Reading an antibody interface with a Paenibacillus PepSY domain-containing protein

The starting design is an antibody Fv set against a PepSY domain-containing protein from Paenibacillus. All structures and outcomes here are computed predictions, untested at the bench.

Target sequence: MEKQAKISKEKSNALALEQVKGTVNQTELEDENGAIVYSVEITNNKKEVTEVKVDAVTGKIVKVEKADASDSDSNQAEDTETADE

Starting design: VH: EVQLQESGPGLVKPSETLSLTCTVSGFTLSKYSVSWVRQPPGKGLEWLGVMYPDGDTDYNSVFKSRLTISKDNSKNQVSLKLSSVTAADTAVYYCARTFDGYGVLEYWGQGTLVTVSS VL: DIVLTQSPDSLAVSLGERATINCRASESLYDGLFDDLHWFQQKPGQPPKLLIYRASTRASGIPDRFSGSGSRTDFTLTISSLQAEDVAVYYCHQDLEYSDTFGGGTKVEIK

This is the structural model for those sequences.
Amino acid sequence: MEKQAKISKEKSNALALEQVKGTVNQTELEDENGAIVYSVEITNNKKEVTEVKVDAVTGKIVKVEKADASDSDSNQAEDTETADE
Amino acid sequence: EVQLQESGPGLVKPSETLSLTCTVSGFTLSKYSVSWVRQPPGKGLEWLGVMYPDGDTDYNSVFKSRLTISKDNSKNQVSLKLSSVTAADTAVYYCARTFDGYGVLEYWGQGTLVTVSS
Amino acid sequence: DIVLTQSPDSLAVSLGERATINCRASESLYDGLFDDLHWFQQKPGQPPKLLIYRASTRASGIPDRFSGSGSRTDFTLTISSLQAEDVAVYYCHQDLEYSDTFGGGTKVEIK
Repeated sequence: MEKQAKISKEKSNALALEQVKGTVNQTELEDENGAIVYSVEITNNKKEVTEVKVDAVTGKIVKVEKADASDSDSNQAEDTETADE
Repeated sequence: EVQLQESGPGLVKPSETLSLTCTVSGFTLSKYSVSWVRQPPGKGLEWLGVMYPDGDTDYNSVFKSRLTISKDNSKNQVSLKLSSVTAADTAVYYCARTFDGYGVLEYWGQGTLVTVSS
Repeated sequence: DIVLTQSPDSLAVSLGERATINCRASESLYDGLFDDLHWFQQKPGQPPKLLIYRASTRASGIPDRFSGSGSRTDFTLTISSLQAEDVAVYYCHQDLEYSDTFGGGTKVEIK
């Protein structure tokens, strides 16, 4: 996957931050239905987590979505369990 | 469809605790923050505080000593308690949710009037 | 806390004329990419409605006659041709960091 990417992880983070206010938590290179994308996870000033998928070849924003259980079951489960504190 | 609805008693006696509930639908409280904002009759908007997805809170410093915001993710409810109320706490109380990807308050409830009177 | 000062407190404008509302922040609202200053419209008996976010971007469904400008500490909301339905109170709002604040509001009326 890294051999096919045309833009850097750092460039993809910058492009994602133009769409979503916050701090980048992590960035992973993924295969999204045959397209190579960077998945950029950003936490905003309201502690909301958004995933921005950036085409690793063109730099276009492919998808923007709030993090949910389908993206990370541990995050959803941990949040639910800690609500019982 | 994103919806927020405030509920609670319309009348509260001085020195008592004002208690309100924001019931949400169309989103989950584990993903979105919810803010409380109030408006005294004929006056401007006052931001009260925020409930974060992780259960943490931040409060307007003016109200911090009297204000508690809590939530129940499974019931889709965010609660507001304001202790030791006076007539100055008479206001319309709103809950509001952020816009996707931004911190700005796009979705608002209709508001509920709380009158503090003996 | 960041203080937002709106001017004027009230404004009377003839139909079809330009209305201009100013908001000054006690410190810069720039977050490194955008200015975190937003504009709301509130009509009597209604909740606030988002008009402009990030200083200059119109929210969905907002007519072109509403525009926002400015940066850092000085911001302007302009209604290029006032309509009857634009009679409302307008608020600026900032969410740069931990604690949000609102401006004091500007009441817009028909002259």

HC and LC mark the antibody's heavy- and light-chain residues, numbered sequentially along each chain; unprefixed residues are the target's. The heavy chain gathers around K46, K47 and E48 and also reaches K66, D68 and Q19. The light chain rests on helix residues L17 and E18 and forms salt bridges with K21 and K46. Each mutant is compared with the baseline, the best design so far.

LC D95, in CDR-L3, forms a salt bridge with K21 and backbone hydrogen bonds to K21 and N45. What's the binding verdict on LC D95V?

Prediction: Unfavorable, with weaker binding. No reliable pose emerges, but losing a negative charge beside lysine is a plausible cause. The aspartate stays.

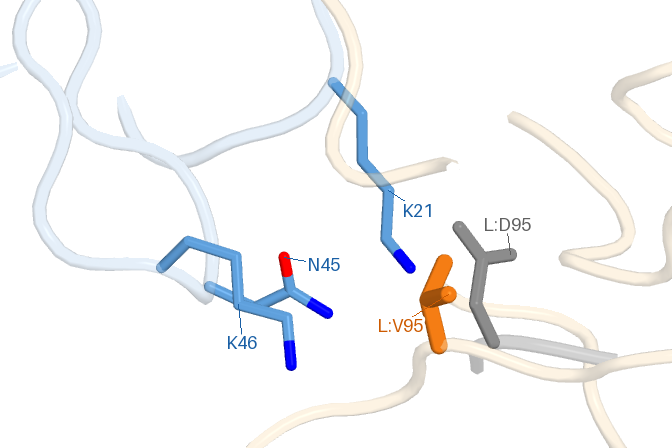
LC D95V near K21, N45 and K46, with the old side chain gray, the new one orange and target residues blue. The close-ups each come from a single predicted structure, whose polar contacts are dashed; the text goes by what most predictions agree on, which may be fewer bonds.

In CDR-H3, HC G101 grazes Q19, V20, K21 and K66, while HC Y102 hydrogen-bonds to the Q19 backbone. If the baseline acquires HC G101F and HC Y102F, which way does binding move?

Prediction: Upward, most likely, and both are kept. HC F101 packs against V64, HC F102 lies on Q19, and HC D100 gains a backbone hydrogen bond to K66. Added nonpolar contact probably helps, though neither substitution can be credited alone.

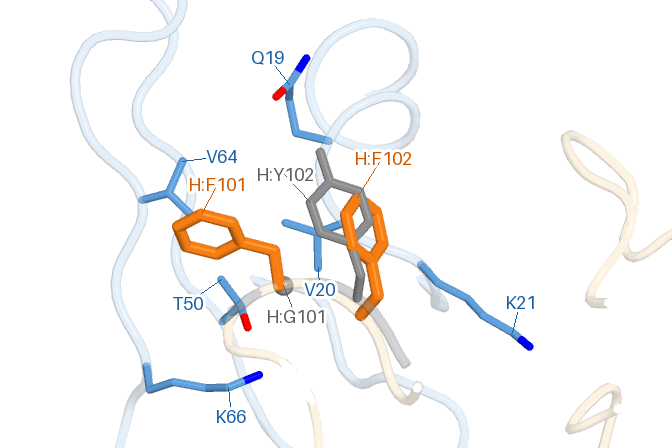
HC G101F and HC Y102F near Q19, K21, V64 and K66.

HC D100, also in CDR-H3, makes just that backbone bond to K66. What does HC D100F do to affinity?

Prediction: Raises it, giving a new baseline. The bond survives, and the ring settles against V64, E65, K66 and E81, although LC D95 loses its K21 salt bridge. Valine and the carbon stems of the charged residues likely suit a ring better than an acid.

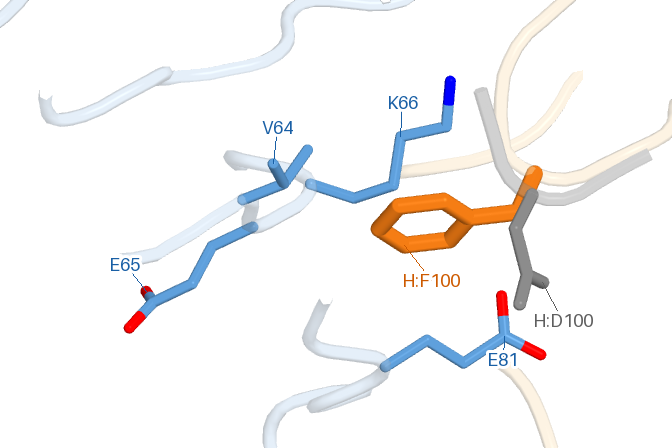
HC D100F near V64, E65, K66 and E81.

LC D95 retains its backbone hydrogen bond to N45. Does the antibody bind better with LC D95S?

Prediction: No, far worse, and without a dependable pose. Serine could make the same backbone bond, so that contact does not explain the drop. As with valine, losing charge near the target's lysines may matter.

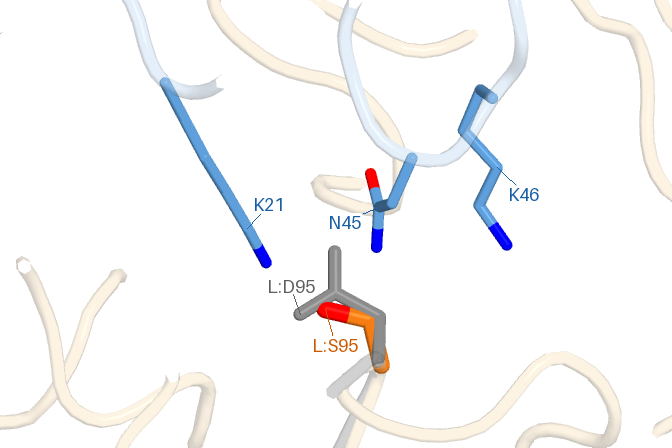
LC D95S overlaid on the baseline pose, near K21, N45 and K46.

HC F100 covers V64, E65, K66 and E81. If we introduce HC F100I, should we expect improvement?

Prediction: No, expect no meaningful change; phenylalanine stays. Isoleucine keeps the V64 and K66 contacts but leaves both glutamates. New backbone hydrogen bonds from HC F101 and LC L96 to K21 may offset its smaller footprint.

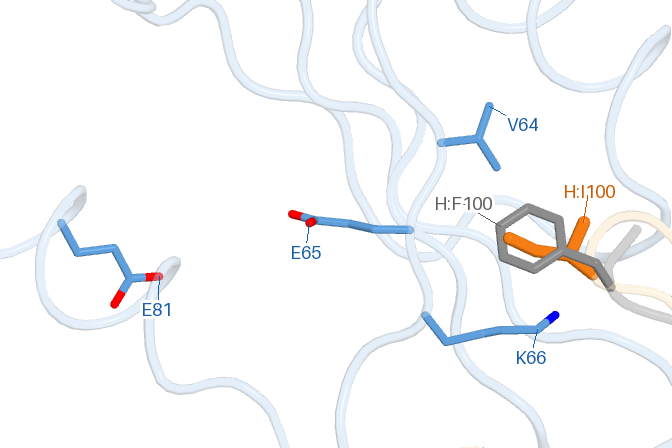
HC F100I near V64, E65, K66 and E81.

HC F100Y adds a hydroxyl to the ring lying on that same patch. Is it a help, a hindrance or neither?

Prediction: A major hindrance. Tyrosine holds V64 and K66 and adds a hydrogen bond to the V64 backbone, but stops packing on E65 and E81. Isoleucine gives those up harmlessly, so the cost may lie in accommodating the polar hydroxyl.

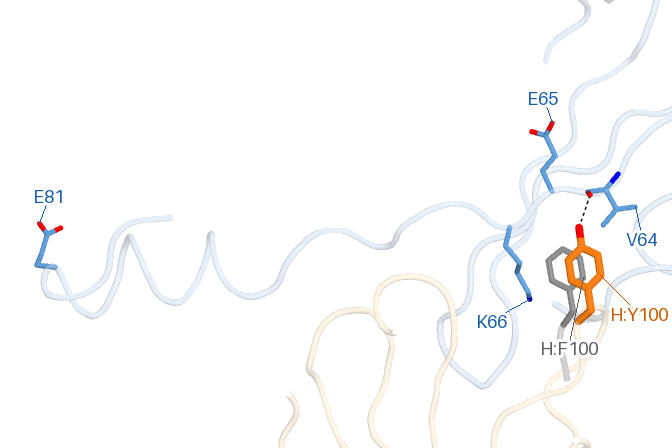
HC F100Y near V64, E65, K66 and E81.

HC F101 rests on V64, and LC D36 in CDR-L1 forms a salt bridge with K21. What's the verdict on HC F101Y with LC D36T?

Prediction: Unfavorable, with weaker binding. The tyrosine lies on Q19 instead, the threonine finds no lasting contact, and HC F100 leaves E65. Either the altered packing or the lost charge pair could be responsible.

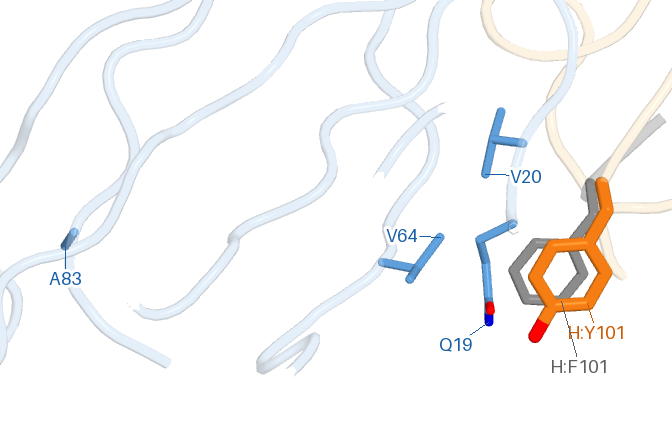
HC F101Y near Q19, V20, V64 and A83.

HC Y52, in CDR-H2, lies against K46 and K47, while LC D36 pairs with K21. Where does binding move with HC Y52K and LC D36N?

Prediction: Sharply downward, most likely. The new lysine still touches K46 and K47, probably at an electrostatic cost, and asparagine reduces the K21 salt bridge to a hydrogen bond. A new bridge from HC K31 to E78 does not rescue the mutant.

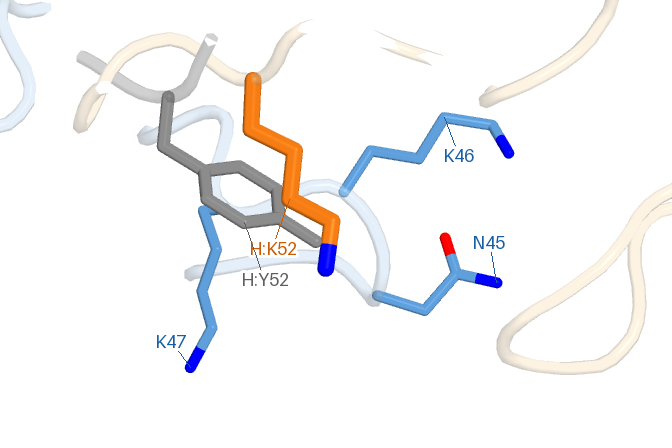
HC Y52K near N45, K46 and K47.

HC G103, in CDR-H3, skims N44, N45 and K46, beside the lysine pair that HC Y52 covers. What do HC Y52H and HC G103R do to affinity?

Prediction: Lower it greatly. There is no trustworthy pose to inspect. Arginine may crowd this loop and repel its lysine, while histidine offers less packing surface than tyrosine.

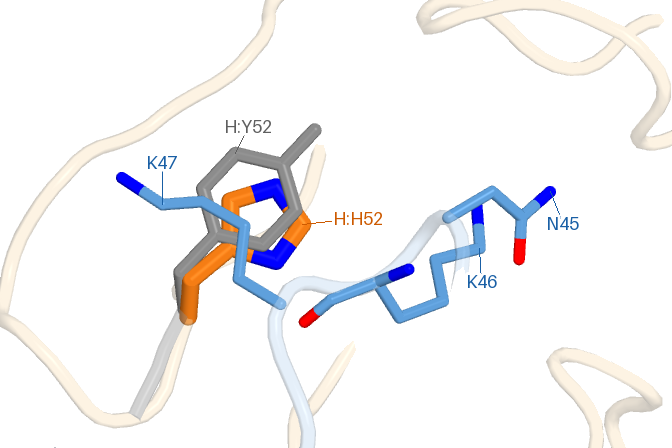
HC Y52H overlaid on the baseline pose, near N45, K46 and K47.

In CDR-L3, LC L96 brushes K21 and N45, and LC D100 forms a salt bridge with K46. Is binding better with LC L96I and LC D100A?

Prediction: No, much worse. Isoleucine only grazes N45, and alanine has no stable contact. Losing the acid is a suspect, but K46 finds new partners in LC D95 and the HC G103 backbone, so the contacts leave the size of the drop unexplained.

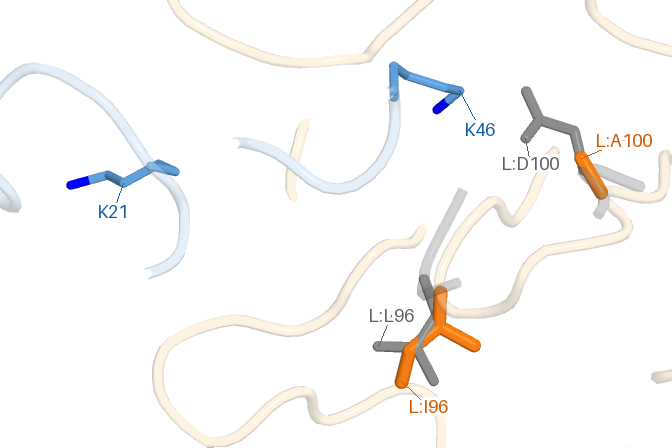
LC L96I and LC D100A near K21 and K46.

HC Y32, in CDR-H1, leans on K66 and hydrogen-bonds to D79; LC R54, in CDR-L2, scarcely reaches K21. Should we expect improvement from HC Y32H with LC R54G?

Prediction: No, expect a decline. Histidine keeps K66 but loses D79, and glycine holds no contact. These losses may outweigh the K21 contacts gained by HC F101, HC F102 and LC F34.

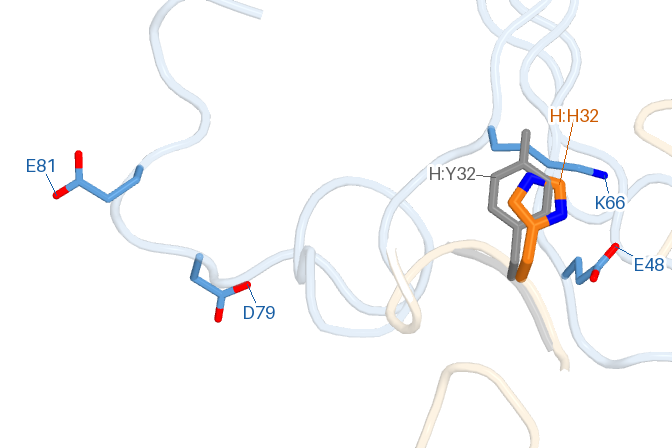
HC Y32H near E48, K66, D79 and E81.

In CDR-H2, HC P53 sits against K47 and E48, and HC D54 lightly touches K47 and A69. Do HC P53Y and HC D54F help binding, hinder it or neither?

Prediction: They hinder it severely, and the antibody cannot be placed with confidence. Two bulky rings may not fit here, and the loop loses both proline's rigidity and an acid near K47.

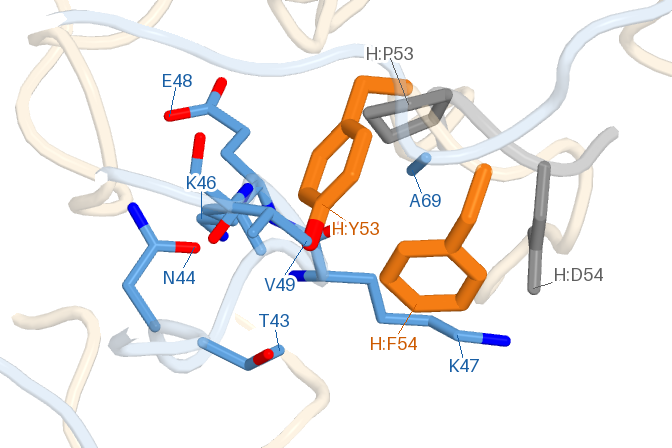
HC P53Y and HC D54F overlaid on the baseline pose, near K46, K47, E48 and A69.

LC L33, in CDR-L1, rests on L17, while LC R54 still hardly meets K21. What's the verdict on LC L33R with LC R54E?

Prediction: Favorable, with stronger binding; both join the baseline. Arginine packs against L17 and hydrogen-bonds to its backbone, while glutamate forms a salt bridge with K21. Elsewhere, HC R97 pairs with E81, HC F100 reaches A83, HC F101 trades V64 for a backbone bond with K21, and LC D100 releases K46. Reversing the charge beside K21 plausibly helps, but the two effects cannot be separated.

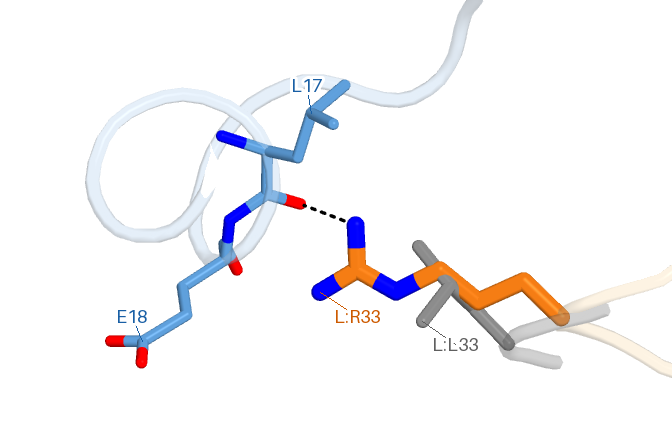
LC L33R near L17 and E18.

HC Y32 now touches K66 and hydrogen-bonds to E81, and the HC G103 backbone bonds to K46. Which way does binding move with HC Y32D and HC G103S?

Prediction: Steeply downward, most likely. Aspartate pairs with K66 but sits near the like-charged E48, while serine hydrogen-bonds to K21 and N45. HC R97 and HC F100 lose E81, and HC F100 loses its K66 backbone bond. Repulsion and a disturbed CDR-H3 may both contribute.

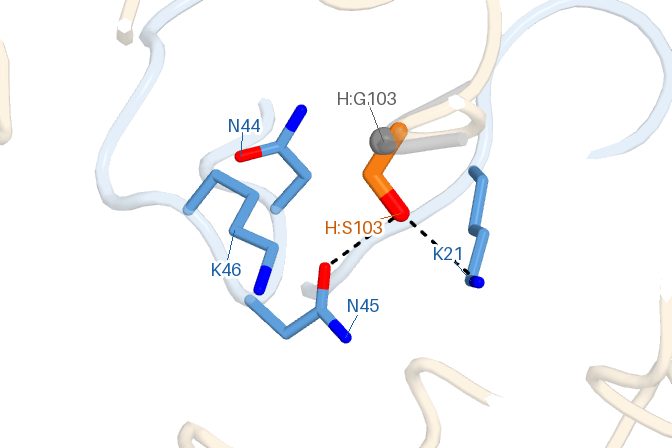
HC G103S near K21, N44, N45 and K46.

In CDR-H3, HC T98 packs against K46 and E48 and hydrogen-bonds to the latter; HC F102 now lies on K21. What do HC T98N and HC F102Y do to affinity?

Prediction: Lower it. Asparagine keeps E48 and tyrosine keeps K21, but K46 loses the threonine's packing and its bonds to HC G103 and LC D95. A looser hold on K46 may be the cause, even though LC D100 regains it.

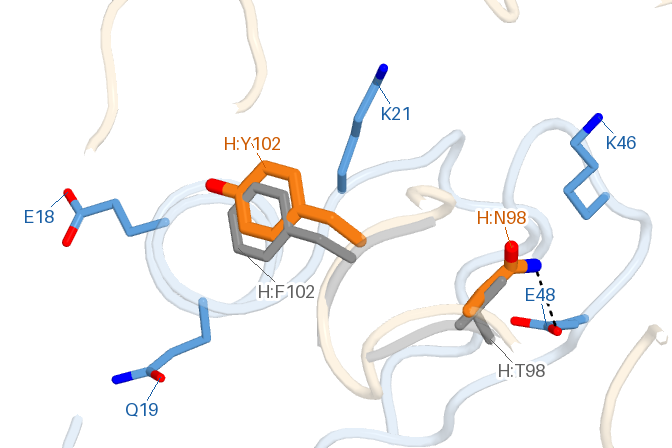
HC T98N and HC F102Y near Q19, K21, K46 and E48.

HC S33, in CDR-H1, hydrogen-bonds to E48 through both backbone and side chain; HC F99, in CDR-H3, has no persistent target contact. Is binding better with HC S33D and HC F99G?

Prediction: No, far worse. Aspartate keeps the backbone bond and touches K46, but puts negative charge beside E48, which the glycine merely brushes. HC Y32 and HC R97 lose E81. Repulsion, a more flexible loop or both could explain this.

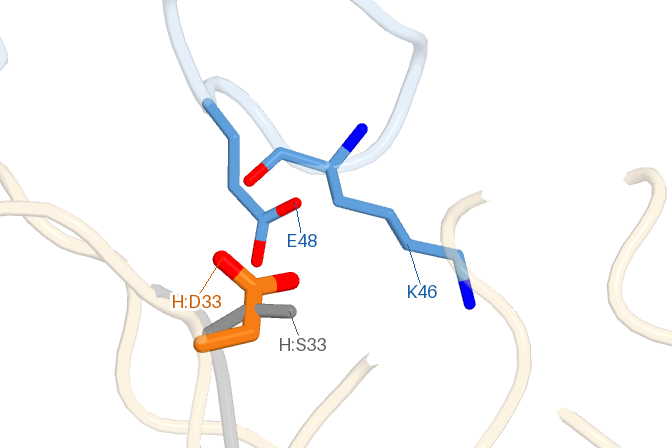
HC S33D near K46 and E48.

HC K31, in CDR-H1, lies along K66, A67 and D68, and HC G103 has its backbone bond to K46. Should HC K31L with HC G103K improve the antibody?

Prediction: No, expect a large decline. Leucine keeps the same partners, while the new lysine presses against K21, N45 and K46, and HC S30 loses D68 and A69. Placing a lysine between two others is a likely penalty, though the leucine may share the blame.

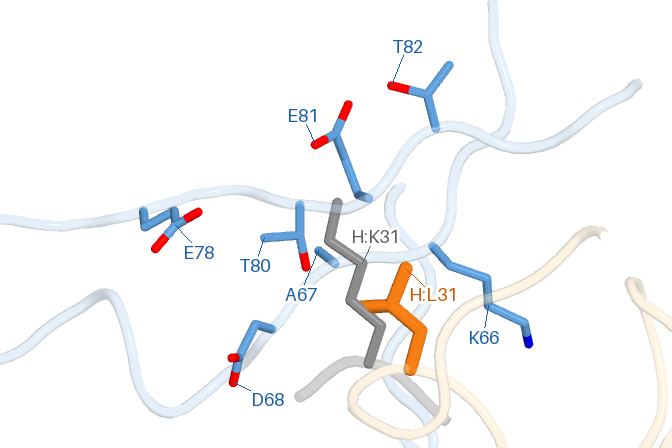
HC K31L near K66, A67 and D68.

HC F100 spans V64, E65, K66, E81 and A83, and HC Y107, at the end of CDR-H3, just reaches E81. Are HC F100L and HC Y107E a help, a hindrance or neither?

Prediction: A large hindrance, so the baseline stands. Leucine holds V64 through K66 but drops E81 and A83, and glutamate finds no steady partner. HC Y32 and HC R97 also lose E81, suggesting that the smaller side chain, the added acid or both dislodge the target's acidic tail.

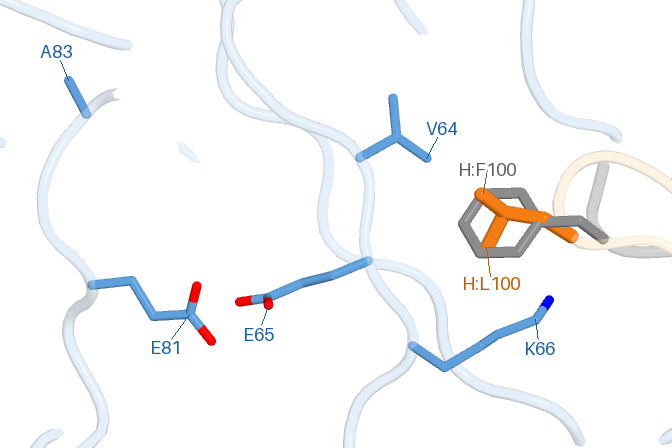
HC F100L near V64, E65, K66, E81 and A83.

The best design overall carries HC D100F, HC G101F, HC Y102F, LC L33R and LC R54E. It is predicted to bind far better than the start, with a confidently modelled interface.

Final design: VH: EVQLQESGPGLVKPSETLSLTCTVSGFTLSKYSVSWVRQPPGKGLEWLGVMYPDGDTDYNSVFKSRLTISKDNSKNQVSLKLSSVTAADTAVYYCARTFFFFGVLEYWGQGTLVTVSS VL: DIVLTQSPDSLAVSLGERATINCRASESLYDGRFDDLHWFQQKPGQPPKLLIYEASTRASGIPDRFSGSGSRTDFTLTISSLQAEDVAVYYCHQDLEYSDTFGGGTKVEIK

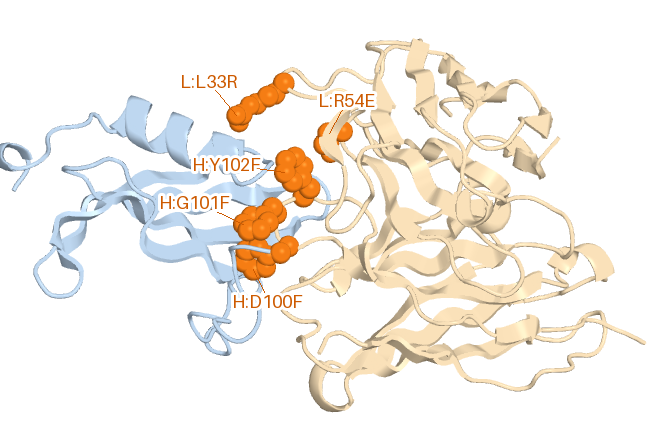
The whole final complex, with the target pale blue, the antibody pale orange and side chains that differ from the start as orange spheres.

Against this target, the predictions favor acids facing the lysines: LC D31, LC D36 and LC E54 around K21, LC D95 and LC D100 near K46, and HC D54 and HC D56 at K47. For E48 they favor small, neutral hydrogen-bond donors, HC S33 and HC T98, with HC Y52 and HC P53 packing alongside.

They also favor a nonpolar CDR-H3 tip. HC F100 covers V64 through K66, where isoleucine does about as well, and HC F101 and HC F102 meet K21. At the edges, HC Y32 and HC R97 hold E81, and LC R33 engages L17.

The clearest things to avoid are tyrosine at HC 100 and loss of the acid at LC 95, each seen in isolation. Paired substitutions also argue, less directly, against positive charge facing K46 and K47, acids beside E48, bulky rings at HC 53 and HC 54, and replacing HC G103.